# A nanobody against a gammaproteobacterial lysozyme

The target is a lysozyme from Gammaproteobacteria, or possibly one domain of it: IERKKYSDEEIAQRWVNDIKVAEKCVNDWANGKNLPQGAFEAAVSITFNVGCSKLKYSTLFKHAKNGDIQAMCDQFPRWKYANGKVLRGLEIRRQKERELCLADLHKS

The binder starts as this nanobody (VHH): QVQLVESGGGSVQAGGSLRLSCAASGKISGIFRFGWFRQAPGKEREGVAALGLVGSRTYYADSVKGRFTVSLDNAKNTVYLQMNSLKPEDTALYYCAAGDILSSGRNPFTGFDYWGQGTQVTVSA

Folding the sequences together gives this model.
Amino acid sequence: IERKKYSDEEIAQRWVNDIKVAEKCVNDWANGKNLPQGAFEAAVSITFNVGCSKLKYSTLFKHAKNGDIQAMCDQFPRWKYANGKVLRGLEIRRQKERELCLADLHKS
Amino acid sequence: QVQLVESGGGSVQAGGSLRLSCAASGKISGIFRFGWFRQAPGKEREGVAALGLVGSRTYYADSVKGRFTVSLDNAKNTVYLQMNSLKPEDTALYYCAAGDILSSGRNPFTGFDYWGQGTQVTVSA
């Protein structure tokens, strides 16, 4: 039986590294460096929460890659399920992420 | 569920330097932003510096730009505020704050959920 035992420092470093992994995922698969700041931050937030493997071929990332920011942001509410059920916490998070995603769209 | 503990405050002469520390613990996986705030006697609390973890973005109040630097030591879950060229006007109780990325709007100094107890900084002329 394998025991996974991590120091407090290792646990802490995983959290920051998980954010960086999500950033790399968005840059690699969703054209993250060319997204408006709010859209980039929202994409990283959902990727951190859901995981890169689930998102990298998503319609959300496809719209981001194509530069269609409105369509990208409208995809966030679709990611509200766990075990086939809508989770209210995810639904609320997705709505806030959509708002963040759209935050810079009408400023340019 | 997130605890923030500030340290490093103290007294220093004008022109001197101090480094404040903010150790974060608990359920930190939801934290995407840190901020430093200060409140002088008789004044409103004001934002001083903020750090967004996505893109490693930093923000500063105009009054401290070029003198203060916010940073994160991710190995220690500790946020620092390096304060150089201190002035008597910097005298205040300094607070660390943390929150998620999804708080109100794009203002770097709003929407923080967790707060420390504060550490006093006193700058004598």

The site is largely helical. The binder's CDR1 faces a hydrophobic patch of target Trp15, Ile19 and Phe48. CDR2 spans target Ile19, Glu23, Gln37 and Glu41, while CDR3 reaches the helix bearing target Arg93, Lys96, Glu97 and Leu100. Residues are counted sequentially along each chain, without an antibody numbering scheme.

Every structure and outcome here is a model's prediction, plausible but untested by experiment. Each candidate is made from the running best and compared with it.

## CDR3 and the neighbouring loops

Binder Ile101 rests against target Glu41 and Leu100. What does I101L do?

Prediction: The modelled interface is essentially unchanged, and the swap is not kept. Leucine touches the same two residues, suggesting that the exact branching matters little here.

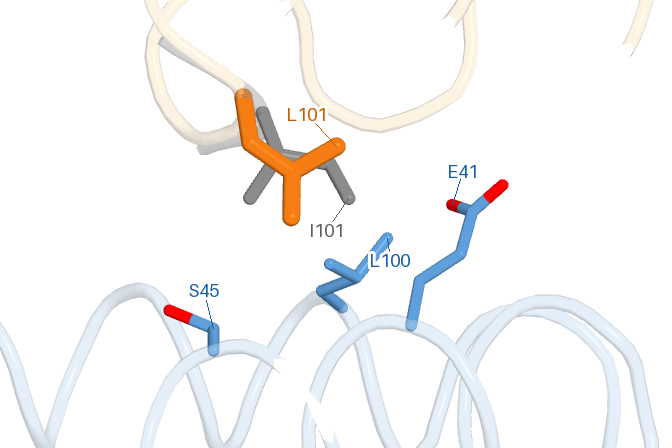
I101L beside target Glu41, Ser45 and Leu100, with the old side chain gray, the new one orange and target residues blue. Here and below, any dashes link polar atoms that lie close in one sampled model; the description keeps to bonds found in a majority of the models.

In the binder, Ile31 contacts target Trp15, Val54 meets target Phe40, Glu41 and Val44, Arg57 forms a salt bridge with target Glu41, and Leu102 lies along target Arg93, Lys96 and Glu97. How does I31V/V54F/R57Q/L102V fare?

Prediction: Predicted affinity is lower. The binder shifts, with Val31 turning to target Phe48 and Phe54 to target Ile19, Lys20 and Glu23. Val102 keeps its neighbours, but Gln57 loses the salt bridge. That loss, or a ring too large for valine's niche, may be responsible.

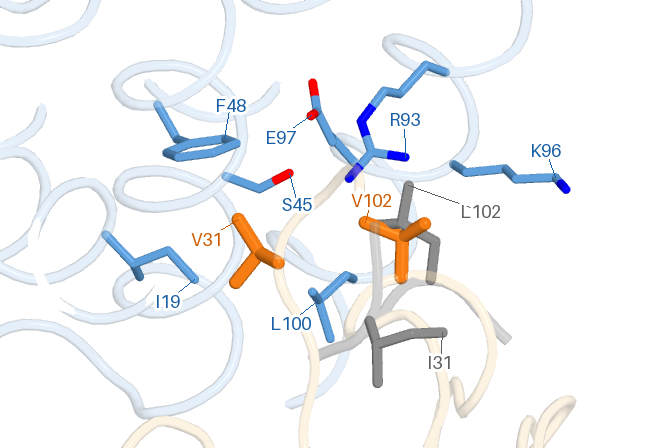
L102V and I31V with target Ile19, Phe48, Arg93, Lys96 and Glu97.

Binder Ser29 grazes target Trp15 and Phe48, and binder Phe32 covers target Ile19 and Phe48. The backbone of binder Gly55 hydrogen-bonds to target Glu23. With Leu102 also replaced, what comes of S29I/F32H/G55T/L102R?

Prediction: The modelled interface deteriorates sharply, leaving no reliable pose. Histidine is more polar than phenylalanine, threonine restricts the backbone, and arginine adds positive charge near target Arg93 and Lys96. Any could contribute.

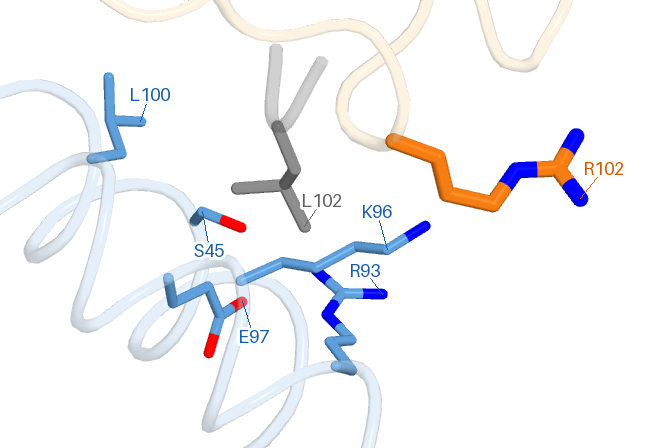
L102R among target Ser45, Arg93, Lys96, Glu97 and Leu100.

Binder Leu53 sits against target Trp15 and Ile19, and binder Leu102 against the Arg93 helix. What about L53H/L102I?

Prediction: The pair is predicted to diminish binding severely, and the model cannot place the binder with confidence. A polar ring may suit the hydrophobic patch poorly, though isoleucine's different shape could also matter.

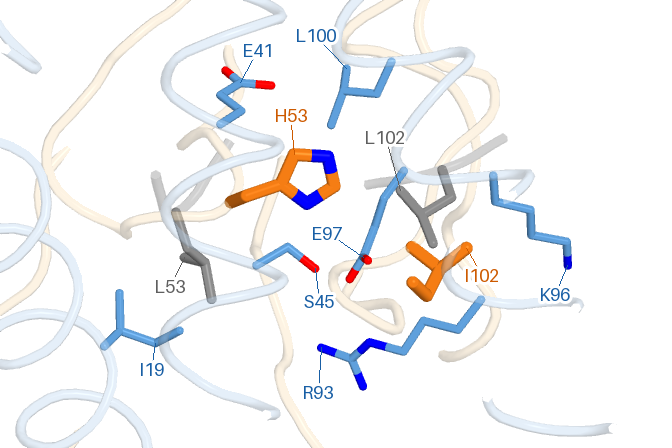
L102I and L53H with target Ile19, Glu41, Arg93, Lys96 and Glu97.

Binder Arg106 hydrogen-bonds to target Gln37, touches target Ala103 and pairs with target Asp104. F32S/R57L/I101R/R106V replaces it along with the binder's Phe32 on the hydrophobic patch and its Arg57 and Ile101 beside target Glu41. What follows?

Prediction: Predicted affinity is far lower, with no dependable pose. Removing an aromatic ring and two salt bridges at once probably costs too much.

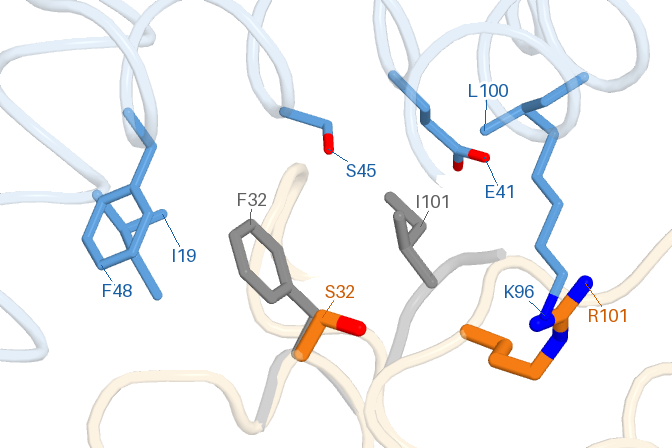
I101R and F32S, overlaid on the earlier design's pose, near target Ile19, Glu41, Phe48 and Leu100.

F32I/R106N changes just two of those binder residues, the ring on target Ile19 and Phe48 and the arginine paired with target Asp104. How does it compare?

Prediction: Again the modelled interface deteriorates greatly, and the pose is uncertain. Isoleucine is hydrophobic but lacks a flat face, while asparagine is short and uncharged. Phe32 is a common thread in three such losses, though never changed alone.

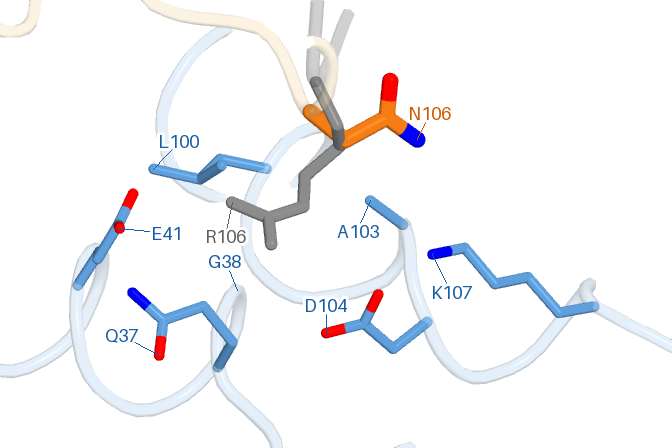
R106N near target Gln37, Glu41, Ala103, Asp104 and Lys107.

I31Y/V54Y/L102D/R106K puts tyrosines where the binder meets target Trp15 and Val44, an acid beside target Glu97, and lysine in place of the arginine at target Asp104. What happens?

Prediction: These swaps are predicted to diminish binding heavily, and no trustworthy pose emerges. The rings may crowd the site, and aspartate offers little nonpolar surface, but the effects cannot be separated.

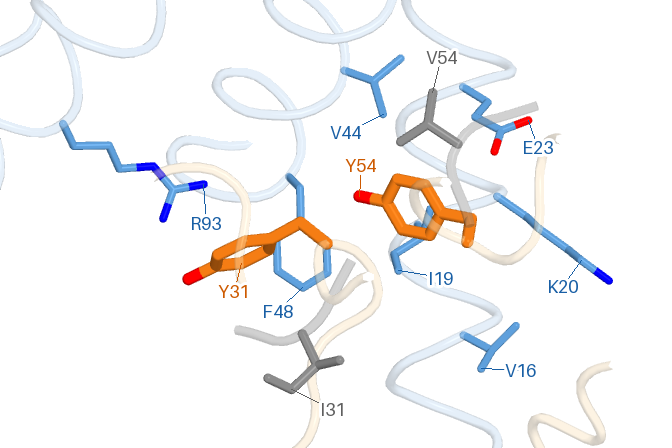
V54Y and I31Y, overlaid on the earlier design's pose, with target Val16, Ile19, Glu23, Val44 and Phe48.

Binder Leu102 lies along target Arg93, Lys96 and Glu97. What does L102Y do alone?

Prediction: Predicted affinity is higher, and this candidate becomes the running best. Tyr102 keeps all three neighbours, and binder Arg106 gains contact with target Leu100. These charged target residues have long carbon stems, which a broad ring probably covers better than leucine does.

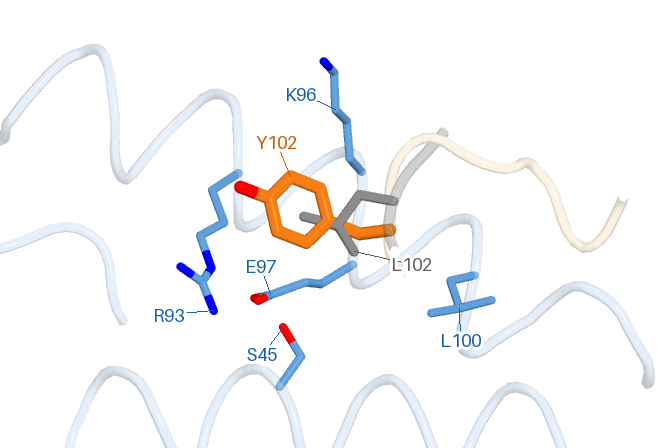
L102Y against target Arg93, Lys96, Glu97 and Leu100.

## Around target Trp15 and Glu41

Binder Leu53 contacts target Trp15 and Ile19, while binder Ile101 contacts target Glu41. What is the effect of L53V/I101T?

Prediction: The modelled interface deteriorates badly, with no convincing placement of the binder. Both side chains shrink, and in this setting the lost packing may be more than the remaining contacts can offset.

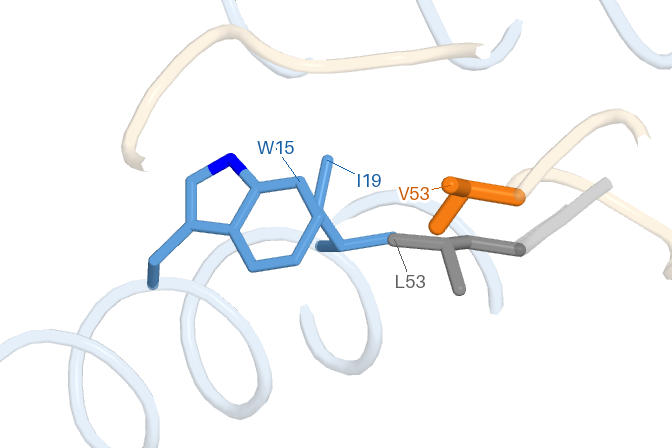
L53V beside target Trp15 and Ile19.

Binder Ser29 only brushes target Trp15 and Phe48, and binder Tyr59 hydrogen-bonds to target Gln37. How does S29V/Y59L turn out?

Prediction: Predicted affinity is much lower. The pose moves, bringing Val29 to target Ile11. Leu59 finds no lasting partner, and binder Arg106 also lets go of target Gln37. Losing both hydrogen bonds to that glutamine may loosen this side of the interface.

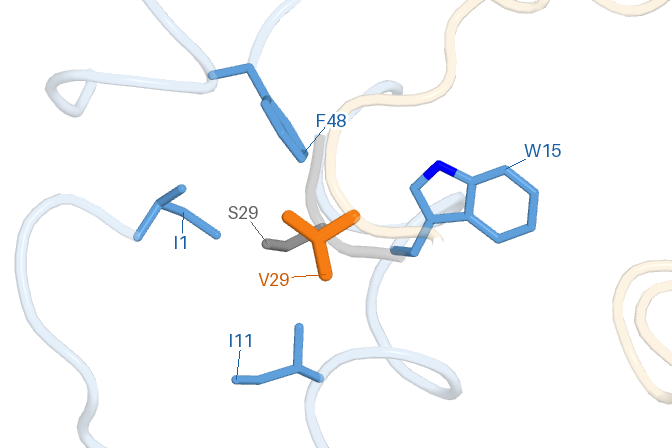
S29V with target Ile1, Ile11, Trp15 and Phe48.

Binder Gly52 has no consistent target contact, whereas binder Ile101 touches target Glu41. What does G52K/I101T bring?

Prediction: Predicted affinity stays about level, and neither swap is kept. Lys52 forms a salt bridge with target Glu41, but Thr101 makes only faint contact, and binder Arg106 leaves target Gln37 and Leu100 for a hydrogen bond to the Ala103 backbone. Gains and losses may cancel.

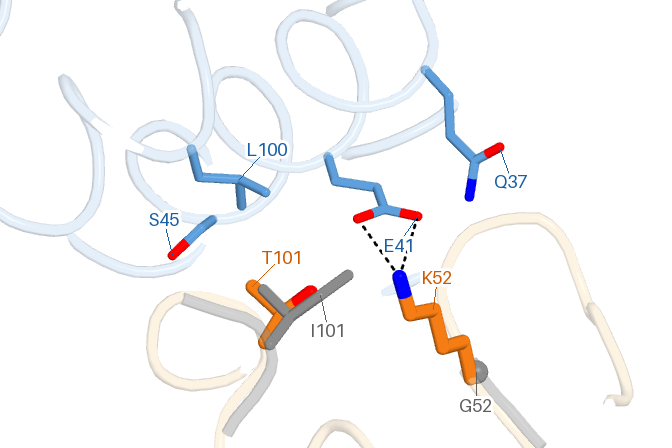
I101T and G52K around target Gln37, Glu41, Ser45 and Leu100.

And I101T alone, replacing the same isoleucine at target Glu41?

Prediction: The modelled interface holds steady, so the running best stands. Thr101 just skims target Glu41, Ser45 and Leu100. Since threonine is tolerated, L53V probably drove the loss in L53V/I101T, at least in this background. The comparison also suggests that Lys52 added little.

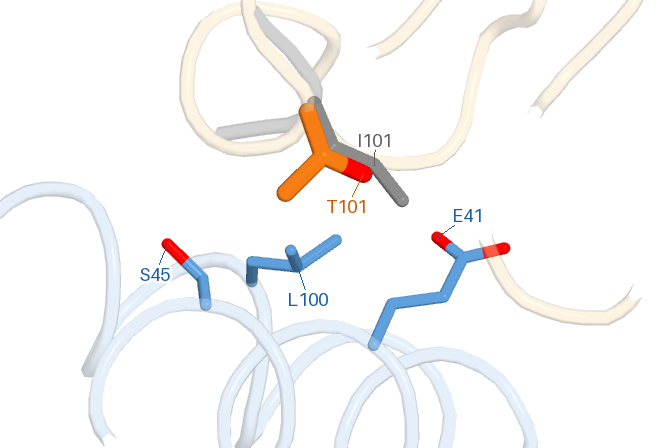
I101T near target Glu41, Ser45 and Leu100.

S29K/Y59S returns to the binder's serine at the edge of target Trp15 and its tyrosine bonded to target Gln37. What results?

Prediction: This candidate is predicted to diminish binding. Lys29 does settle against target Trp15, but Ser59 makes no stable contact. Both pairs that remove Tyr59 lose ground, hinting that its reach to target Gln37 matters.

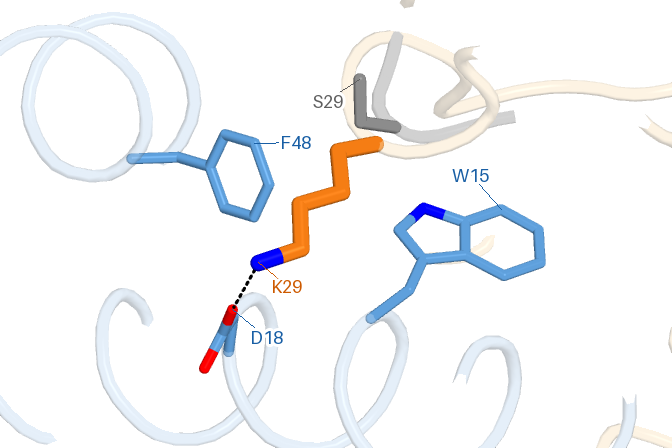
S29K with target Trp15, Asp18 and Phe48.

S29Y/G52K enlarges two binder residues, one lightly touching target Trp15 and Phe48, the other without a regular partner. What is the outcome?

Prediction: The modelled interface improves, and both swaps join the running best. Tyr29 lies against target Trp15, Asp18 and Phe48 and hydrogen-bonds to Asp18. Lys52 again pairs with target Glu41, while binder Arg106 leaves target Gln37 and Leu100. Tyrosine plausibly suits an aromatic patch with an acidic rim and may supply most of the gain, although it is not tested alone.

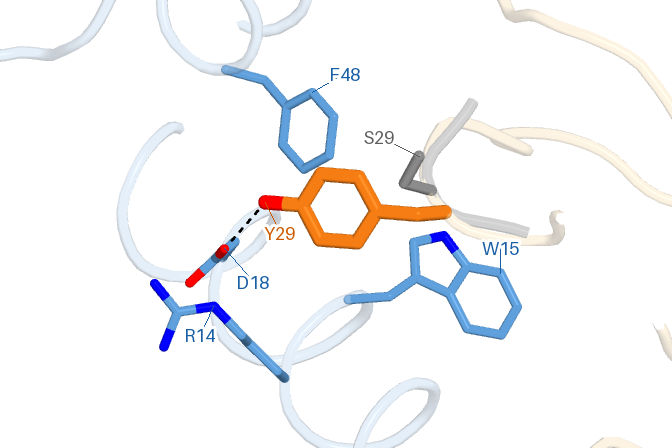
S29Y with target Arg14, Trp15, Asp18 and Phe48.

## Across the three loops

Binder Arg106 now hydrogen-bonds to the backbone of target Ala103 and lies close to target Lys107, another positive charge. Binder Ser104 has no steady partner, Leu53 touches target Trp15 and Ile19, and Ile101 touches target Glu41 and Leu100. How does L53V/I101T/S104G/R106G fare?

Prediction: The combination is predicted to boost binding, and all four swaps are carried forward. Thr101 meets target Glu41 and Ser45, Val53 and Gly106 make only glancing contacts, and Gly104 makes none that persist. Binder Phe32 gains target Trp15, and binder Val54 gains target Ile19. Removing the repulsion from Lys107 may help, and these neighbours may cover for the smaller Val53. The contacts do not fully explain the reversal from L53V/I101T, but context evidently matters.

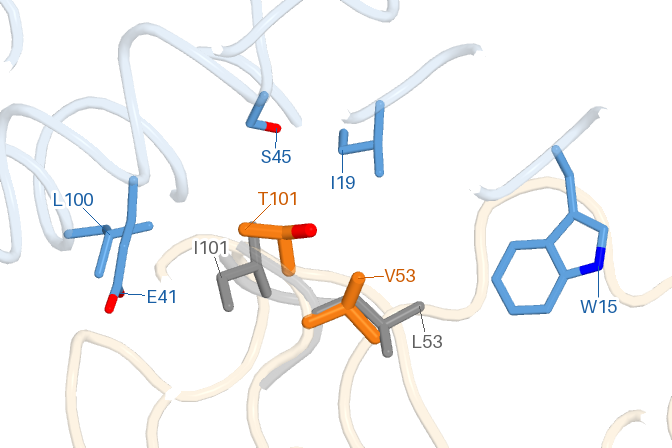
I101T and L53V with target Trp15, Ile19, Glu41, Ser45 and Leu100.

In the binder, Tyr29 engages target Trp15, Asp18 and Phe48, Thr101 meets target Glu41 and Ser45, Tyr102 covers target Arg93, Lys96 and Glu97, and Gly106 skims target Leu100 and Ala103. What does Y29N/T101I/Y102F/G106S do?

Prediction: Predicted affinity is far lower. Asn29 keeps only target Trp15, and Phe102 loses target Arg93. Ile101 regains target Leu100, while Ser106 grazes target Lys107. Losing the two tyrosines is the likeliest cause, though neither swap is isolated.

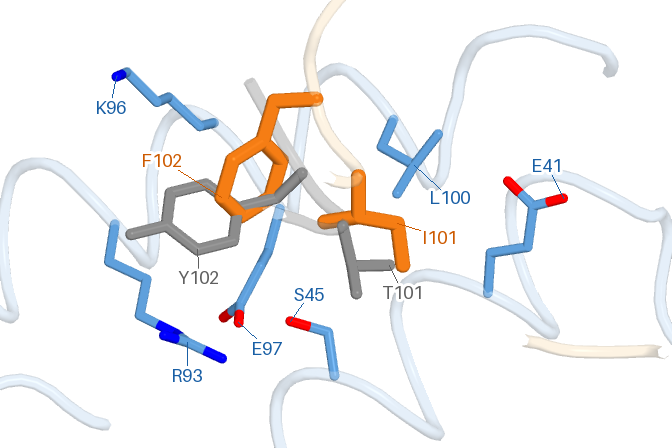
Y102F and T101I with target Glu41, Arg93, Lys96, Glu97 and Leu100.

Binder Phe34 touches target Trp15, binder Ser56 brushes target Lys20, binder Tyr59 bonds to target Gln37, and binder Tyr102 lines the Arg93 helix. What comes of F34A/S56D/Y59I/Y102D?

Prediction: The modelled interface deteriorates drastically, and no credible pose remains. Three aromatic side chains disappear, and any attraction between the new acids and the target's lysines apparently cannot compensate.

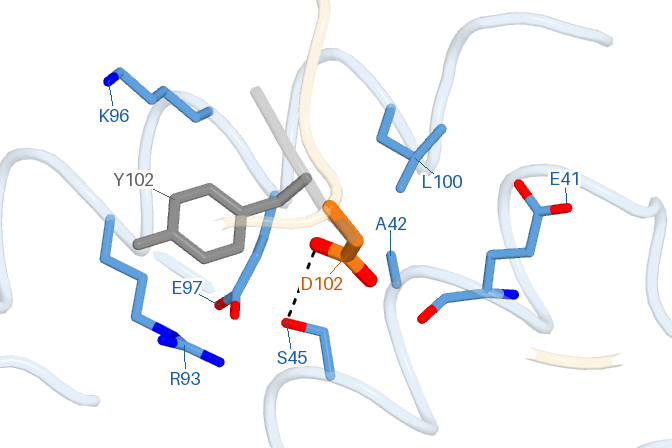
Y102D among target Glu41, Arg93, Lys96, Glu97 and Leu100.

## What this target wants

The best design carries S29Y/G52K/L53V/I101T/L102Y/S104G/R106G. Its interface is confidently modelled, and its predicted affinity is far higher than that of the starting nanobody.

Its sequence is: QVQLVESGGGSVQAGGSLRLSCAASGKIYGIFRFGWFRQAPGKEREGVAALKVVGSRTYYADSVKGRFTVSLDNAKNTVYLQMNSLKPEDTALYYCAAGDTYSGGGNPFTGFDYWGQGTQVTVSA

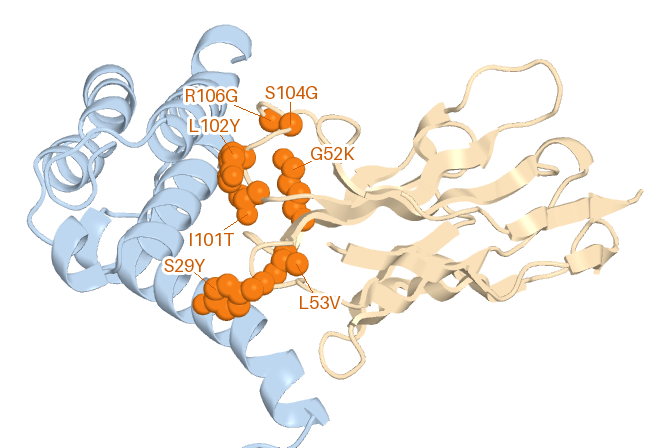
The final complex, with the target pale blue, the binder pale orange and side chains that differ from the start as orange spheres.

The predictions favor aromatic cover for target Trp15, Ile19 and Phe48, supplied by binder Tyr29, Phe32 and Phe34, with Tyr29 also bonding to target Asp18. They favor tyrosine at binder position 102, along target Arg93, Lys96 and Glu97, the only gain traced to a single swap.

Between these patches, the favored binder keeps a compact hydrophobic Val54, the backbone bond from Gly55 to target Glu23, and hydrogen bonds from Arg57 and Tyr59 to target Gln37. Its Lys52 complements target Glu41, though the benefit is uncertain. Binder position 101 accepts isoleucine, leucine or threonine, and glycine at 106 avoids placing a positive charge beside target Lys107.

The predictions argue against removing those aromatic residues, putting large rings at binder position 54 or placing a charge at 102, although these warnings all rest on combined swaps. Shrinking binder Leu53 calls for care, since valine there is favored only alongside other changes.